# Nanobody substitutions against a bacterial FeoA family protein

A tyrosine on a strand of this bacterial FeoA family protein marked the binding site, offering both an aromatic ring and a hydroxyl beside a patch of leucines and valine. No binding measurements enter this account: every structure and outcome was computed.

Target sequence: MKKLNELQAGNVGKVQSIGGDVHFQSRITSIGLTPGSIVEIVQNKRKRPLLIYSRDSLIAINRKDAELIEMKGN

Starting nanobody: QVQLQESGGGLVQPGGSLRLSCAASGFTFSDSEMSWVRQAPGEGREWVSYINVDGDRTYYADSVKGRFTIARDNVKNTLYLLMDSLKSDDTAVYYCARGGPSGPDNIVDELFDVWGQGTQVTVSS

Co-folded model of the target and the binder:
């Protein structure tokens, strides 16, 4: 089971679960990521936030936040 | 000095086409991901399209998908936006913008660290 930040640019995955506390989960949901969301990694460069594409939107997620989002490859 | 200069905007009728260009200087263009962003009068900025460094991955906002094509020429250091089937809702100032998020925070307004001055596209009958 991989975290969102462990996927490489060009990879597609489905969000399995969102960890962290209630405030974090609310913030991630408000930017459009929920369990079941299909995401494509657009850019994954060290020392930069992740850039992902989901539901026709380009979304930036810092690396610490991405470590709390669990991905399923199917 | 890092610069982006847009051109190719203008007045066009609905259903028409335009090609926007963005000349880049002062940085290694071929190492930078690029986007087009637009701002309609009285509205916030809306991301339009993104292209990776090699040009082999492109992404579009739903509002323009199927009508707009982003492209780059890394030899000429130029970014393009080919706009077809233009609608009145496409009326905006179009900006070319460099890159990825500009800081550690997930703030949409700071997704891009270098901006052009913009080119006006007006679609009216």
């Amino acid at each position: 089971m991989k975290k969102l930040n462990e996927l490489q640019a060009g990879n597609v995955g489905k969000v399995q679960s969102i960890g962290g506390d209630v405030h974090f989960q609310s913030r991630i949901t408000s930017i459009g990521l929920t369990p079941g969301s299909i995401v494509e990694i657009v850019q994954n460069k060290r020392k930069r936030p992740l850039l992902i594409y989901s539901r026709d939107s380009l979304i930036a997620i810092n690396r610490k936040d991405a470590e709390l989002i669990e991905m399923k490859g199917n | 000095q890092v610069q982006l200069q847009e051109s190719g905007g203008g007045l066009v009728q609905p259903g028409g086409s335009l090609r926007l260009s963005c000349a880049a200087s002062g940085f290694t263009f071929s190492d930078s991901e690029m986007s087009w962003v637009r701002q309609a009068p009285g509205e916030g900025r809306e991301w339009v399209s993104y292209i990776n460094v090699d040009g082999d991955r492109t992404y579009y906002a739903d509002s323009v998908k199927g009508r707009f094509t982003i492209a780059r020429d890394n030899v000429k250091n130029t970014l393009y936006l080919l706009m077809d089937s233009l609608k009145s809702d496409d009326t905006a100032v179009y900006y070319c913008a460099r890159g990825g998020p500009s800081g550690p925070d997930n703030i949409v307004d700071e997704l891009f660290d270098v901006w052009g001055q913009g080119t006006q596209v007006t679609v009216s009958s």

Numbering is sequential along each chain, not by an antibody scheme. Initially, the binder's Trp47, Tyr50, Tyr59 and Leu111 covered the patch formed by target Val42, Leu51, Tyr53 and Leu58. Around it, binder Glu33 formed a salt bridge with target Lys45, and binder Lys65 another with target Asp56. Each round was built on the best design so far, the baseline, and compared with it.

## Round 1: Tyr59Asn

In CDR2, Tyr59 hydrogen-bonded to target Glu40 and lay against Glu40, Val42 and Tyr53. With asparagine there, predicted binding was weaker. The variant could not be placed reliably, probably because a short amide cannot cover the same surface as the ring.

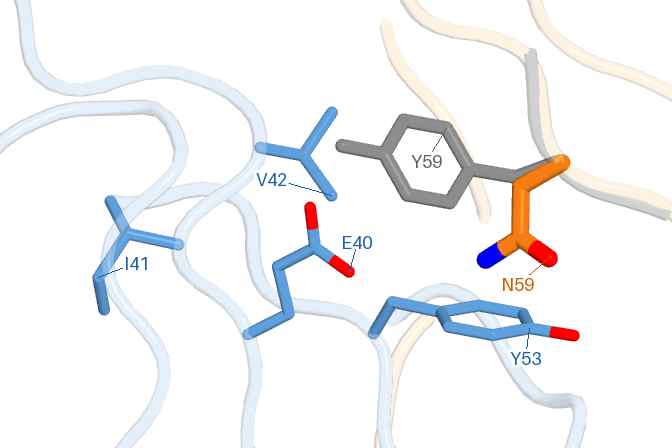
Tyr59Asn, with the old side chain gray, the new one orange, and target Glu40, Val42 and Tyr53 blue. Here and below, any dashes link polar atoms that lie close in one sampled model; a bond that most other predictions lack is treated as absent in the text.

## Round 2: Asp105Ser

Serine replaced Asp105, a CDR3 residue without a persistent target contact. Predicted binding was essentially unchanged, and the start remained the baseline. Serine found no partner either, and added contacts between the framework and target Asp56 brought no evident benefit.

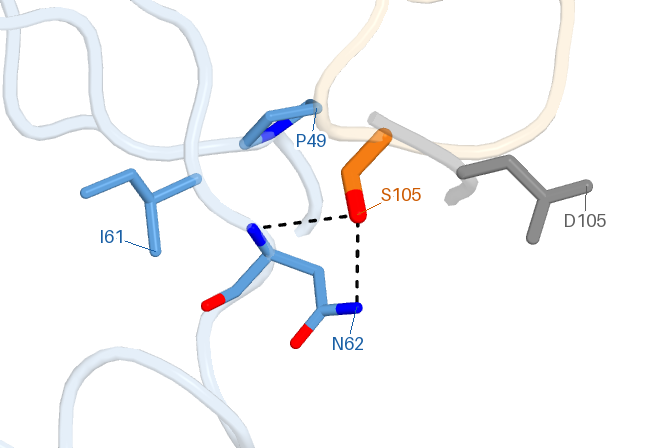
Asp105Ser with target Pro49, Ile61 and Asn62.

## Round 3: Pro101Ala/Pro104Ser/Asp105Ser

Three CDR3 residues changed together: Pro101, which grazed target Pro49, and Pro104 and Asp105, which made no lasting contact. Predicted binding was much stronger, and all three substitutions entered the baseline.

In a shifted pose, Ser104 hydrogen-bonded to target Asn62 and Asp65, Ser105 paired backbone to backbone with target Ala60, and binder Asn106 reached the backbone of target Ile31. Ala101 made only light contact, and some CDR2 contacts were lost. Removing the prolines may have freed the loop to settle against the target, though no single substitution can take the credit.

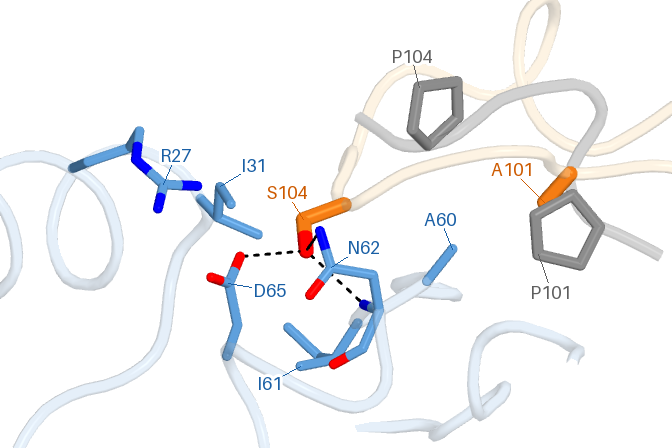
Pro104Ser and Pro101Ala with target Ile31, Ala60, Asn62 and Asp65.

## Round 4: Tyr59Gln/Gly103Leu/Phe112Met

Tyr59 now bonded to the backbone of target Gly10 and rested on Glu40 and Val42. Gly103 skimmed target Pro49, Ala60 and Asn62, while Phe112 brushed target Leu58. Replacing all three was predicted to destabilize the complex severely. No dependable pose emerged; losing the ring at 59 plausibly contributed, as in round 1.

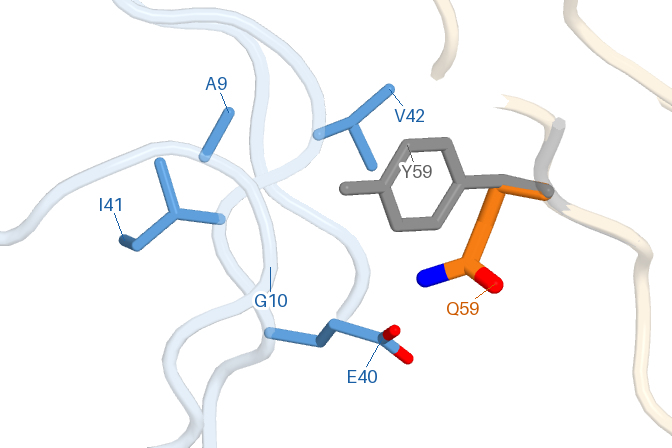
Tyr59Gln with target Gly10, Glu40 and Val42.

## Round 5: Tyr50Asp/Asn106Ile/Phe112Asn

This round replaced Tyr50, which covered target Val42 and Leu51 and bonded to Gln43, along with Asn106, on target Ile31, and Phe112, near target Leu58. By the model, the variant was far less likely to bind. Its placement was uncertain, but a carboxylate facing the hydrophobic patch was one likely cost.

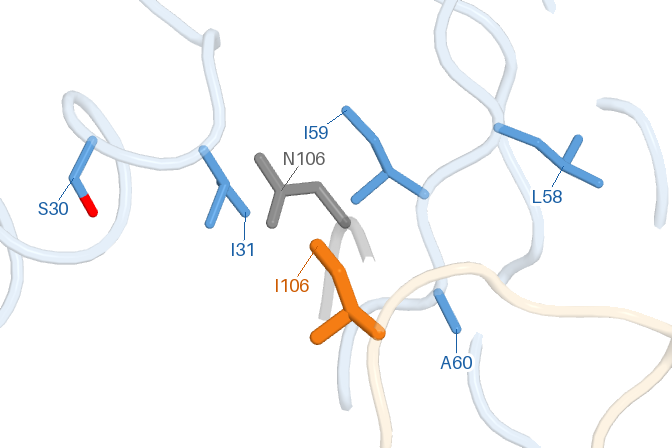
Asn106Ile with target Ser30, Ile31 and Leu58.

## Round 6: Gly99Leu

Leucine replaced Gly99, which had no consistent target partner. Predicted binding was reduced. Leu99 reached target Leu51, but the pose moved and binder Ser104 lost its bonds to target Asp65 and the Asn62 backbone. The added packing and new hydrogen bonds elsewhere apparently did not repay that loss.

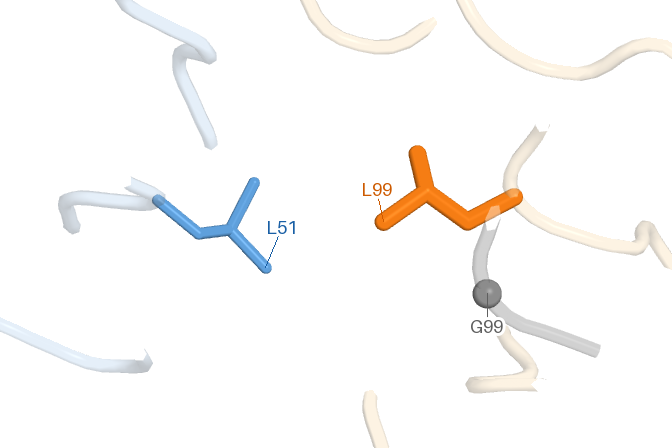
Gly99Leu with target Leu51.

## Round 7: Glu33Lys/Tyr59Val/Gly103Leu

In CDR1, Glu33 lay against target Gln43 and formed salt bridges with Lys45 and Arg48. It changed together with Tyr59, on target Gly10, Glu40 and Val42, and the lightly engaged Gly103. Predicted binding was far weaker, with no reliable pose. Lysine facing two basic residues would probably be repelled, although its effect was not isolated.

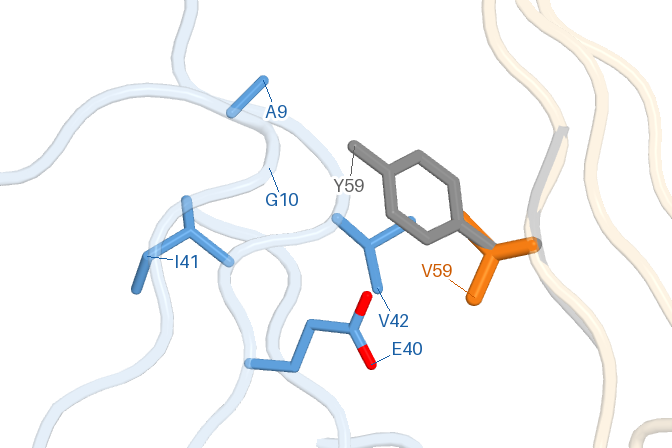
Tyr59Val with target Gly10, Glu40 and Val42.

## Round 8: Tyr50Trp/Tyr59Leu/Ser104Gly

Both binder tyrosines on target Val42 were replaced, as was Ser104, the partner of target Asn62 and Asp65. The combination greatly reduced predicted binding and left the pose unresolved. Extra bulk at 50, the missing ring at 59 and the missing hydroxyl at 104 could each have mattered.

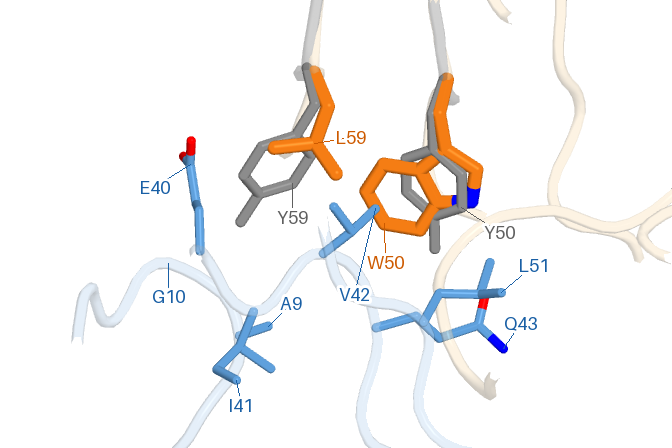
Tyr59Leu and Tyr50Trp with target Glu40, Val42, Gln43 and Leu51.

## Round 9: Asn106Phe

Asn106, which touched target Ile31 and hydrogen-bonded to its backbone, became phenylalanine. This was predicted to destabilize the complex. The ring still leaned on Ile31 but could not make the hydrogen bond, suggesting that the amide supplied something packing could not.

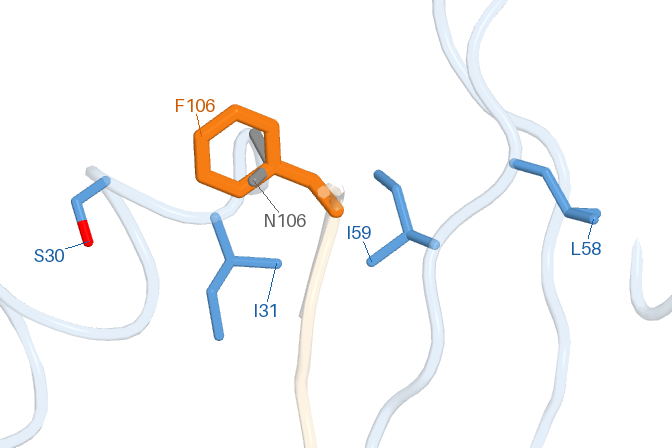
Asn106Phe with target Ser30, Ile31 and Ile59.

## Round 10: Glu33Gln/Thr58Arg/Asn106Val

Before these substitutions, Glu33 paired with target Lys45 and Arg48, Thr58 had no regular contact, and Asn106 held target Ile31. The model rated the variant much less likely to bind and gave no trustworthy pose. Losing both the charge at 33 and the amide at 106 was a plausible cause.

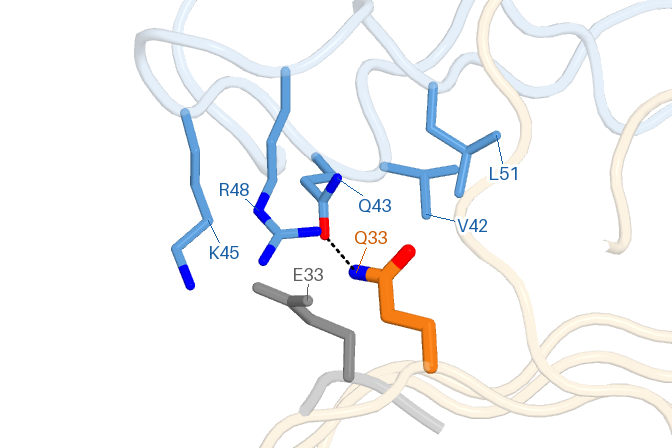
Glu33Gln with target Gln43, Lys45 and Arg48.

## Round 11: Val53Pro

The binder's Val53, in glancing contact with target Lys45, became proline. Predicted binding improved, and the substitution was carried forward.

Proline touched Lys45 just as lightly. Elsewhere, binder Trp47, Tyr50 and Tyr59 gained contacts with target Ser57, Leu58 and Glu40, respectively, while others disappeared, including the bridge from binder Glu33 to Lys45. Proline may have favorably stiffened CDR2, but the contacts alone did not explain the gain.

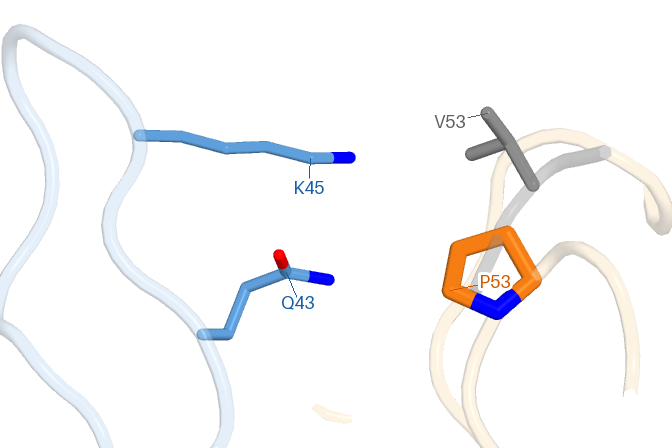
Val53Pro with target Gln43 and Lys45.

## Round 12: Ser105Thr

Threonine added a methyl group to Ser105, whose backbone paired with that of target Ala60. Predicted binding was sharply reduced.

Thr105 pressed against target Ala60 and Ile61 and took over binder Ser104's bonds to target Asp65 and the Asn62 backbone. Binder Asn106 paired with Ala60 instead, losing its bond to target Ile31. The loop seemed to have slipped by one residue into a poorer register.

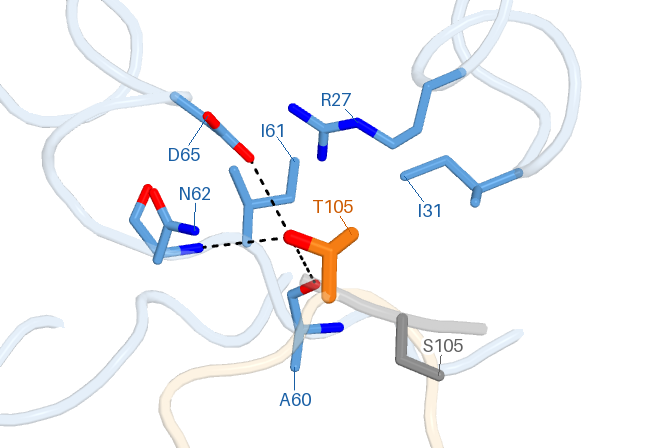
Ser105Thr with target Ala60, Ile61, Asn62 and Asp65.

## Round 13: Asp31Asn/Tyr50Gly/Asn106Arg

Of the binder residues replaced, Asp31 grazed target Lys45, Tyr50 covered target Val42, Leu51 and Leu58, and Asn106 bonded to target Ile31. The set was predicted to destabilize the complex greatly. No pose was convincing; glycine presumably left the patch uncovered, and arginine may have fitted poorly.

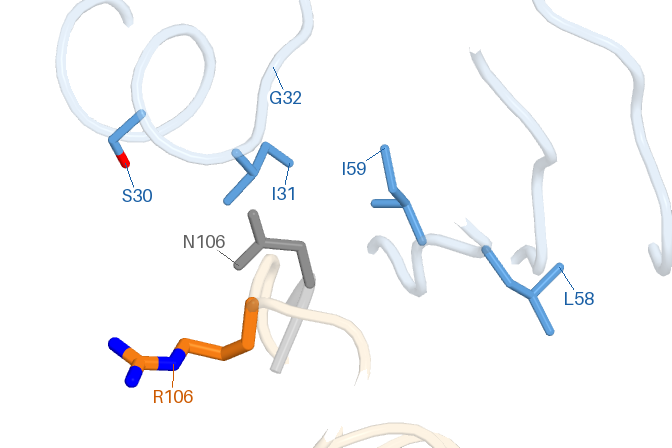
Asn106Arg with target Ser30, Ile31 and Gly32.

## Round 14: Tyr50Val/Tyr59Arg/Ala101Ile

These substitutions removed Tyr50 from the hydrophobic patch, Tyr59 from target Glu40, Val42 and Tyr53, and Ala101 from the edge of target Pro49 and Ala60. Much weaker predicted binding followed, without a settled pose. Round 1 made position 59 a suspect, but the effects could not be separated.

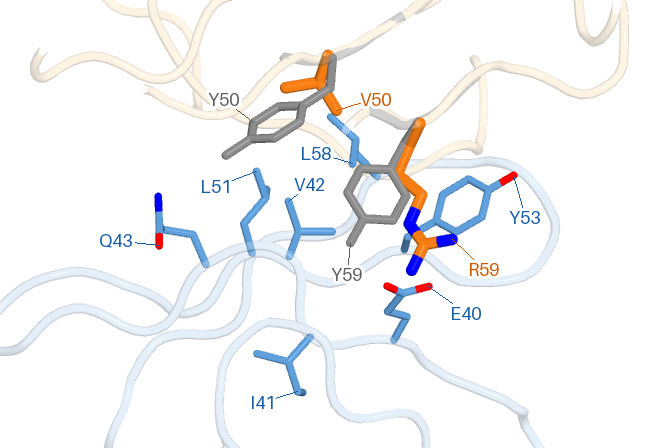
Tyr59Arg and Tyr50Val with target Glu40, Val42, Tyr53 and Leu58.

## Round 15: Asn106Tyr

Tyrosine replaced Asn106, still bonded to the backbone of target Ile31. Binding became far less likely, by the model. Tyr106 lay on Ile31 and hydrogen-bonded to target Arg27, but the original bond vanished. Binder Ser105 also lost its pairing with target Ala60, and binder Leu111 its contact with target Leu58, so the large ring probably displaced the loop.

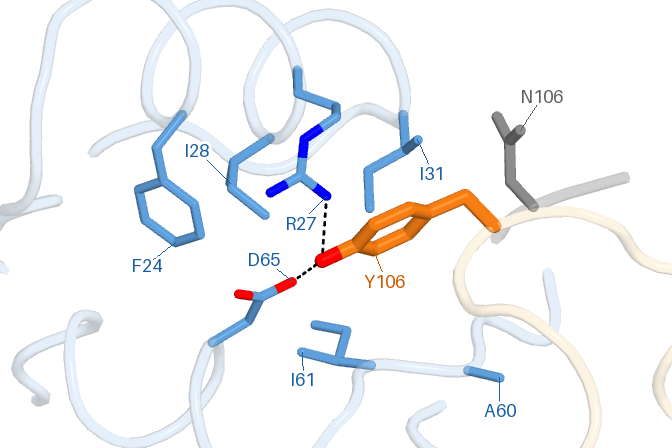
Asn106Tyr with target Arg27, Ile31 and Ala60.

## Round 16: Tyr50Ile

Tyr50, lying over target Val42, Leu51 and Leu58, became isoleucine. The substitution was predicted to stabilize the complex greatly and joined the baseline.

Ile50 kept the contacts with Val42 and Leu58. Binder Glu33 regained its bridge to target Lys45, which also bonded to the backbone of binder Asp31. A more compact hydrophobic side chain may have let CDR1 settle closer while still covering the patch.

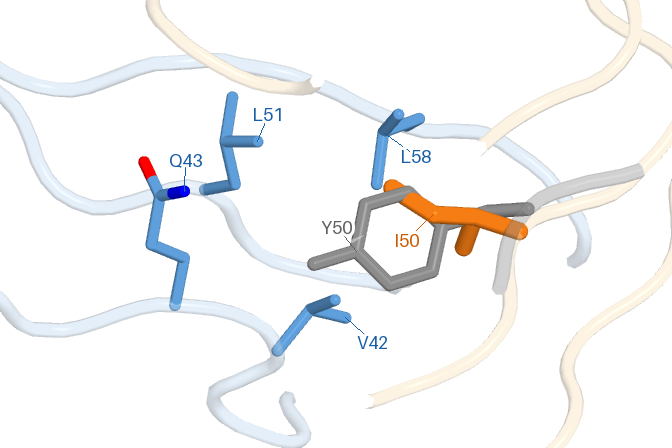
Tyr50Ile with target Val42, Gln43, Leu51 and Leu58.

## Round 17: Gly100Asp

Aspartate replaced Gly100, which only skirted target Gln43, Arg48 and Leu51. Predicted binding stayed about the same, so glycine was retained. Asp100 formed a salt bridge with Arg48 as binder Asp113 lost its own, apparently an even exchange.

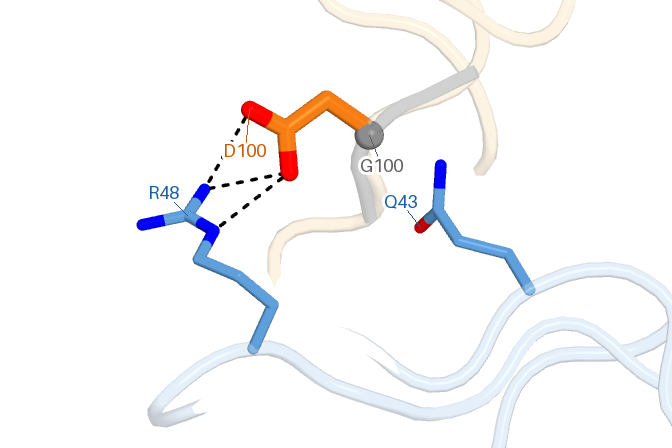
Gly100Asp with target Gln43 and Arg48.

## Tyr50Ile/Val53Pro/Pro101Ala/Pro104Ser/Asp105Ser

The best design overall carried these five substitutions, and its predicted binding was far stronger than that of the start, with a confidently modelled interface.

Final nanobody: QVQLQESGGGLVQPGGSLRLSCAASGFTFSDSEMSWVRQAPGEGREWVSIINPDGDRTYYADSVKGRFTIARDNVKNTLYLLMDSLKSDDTAVYYCARGGASGSSNIVDELFDVWGQGTQVTVSS

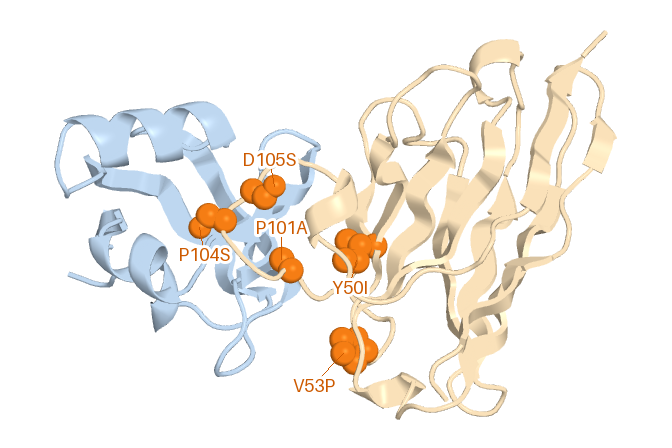
The whole final complex, with the target pale blue, the binder pale orange and side chains that differ from the start as orange spheres.

The predictions favored hydrophobic cover for target Val42, Leu51, Tyr53 and Leu58, supplied by binder Trp47, Ile50, Tyr59, Leu111 and Phe112. Isoleucine suited position 50 better than tyrosine, whereas every variant lacking Tyr59 fared worse, though only asparagine was tested alone. Complementary charges lined the rim, with binder Glu33, Asp113 and Lys65 facing target Lys45, Arg48 and Asp56, respectively. Proline was preferred to valine at binder position 53.

In CDR3, the model favored Ala101 together with small polar residues: Ser104 for target Asn62 and Asp65, Ser105 for backbone pairing with target Ala60, and Asn106 for the backbone of target Ile31. It disfavored leucine at 99, threonine at 105 and aromatic rings at 106, each of which touched the target but disturbed the loop's hydrogen bonds. Removing the negative charge at 33 or the hydrophobic side chain at 50 also looked risky, though that evidence came only from combined substitutions.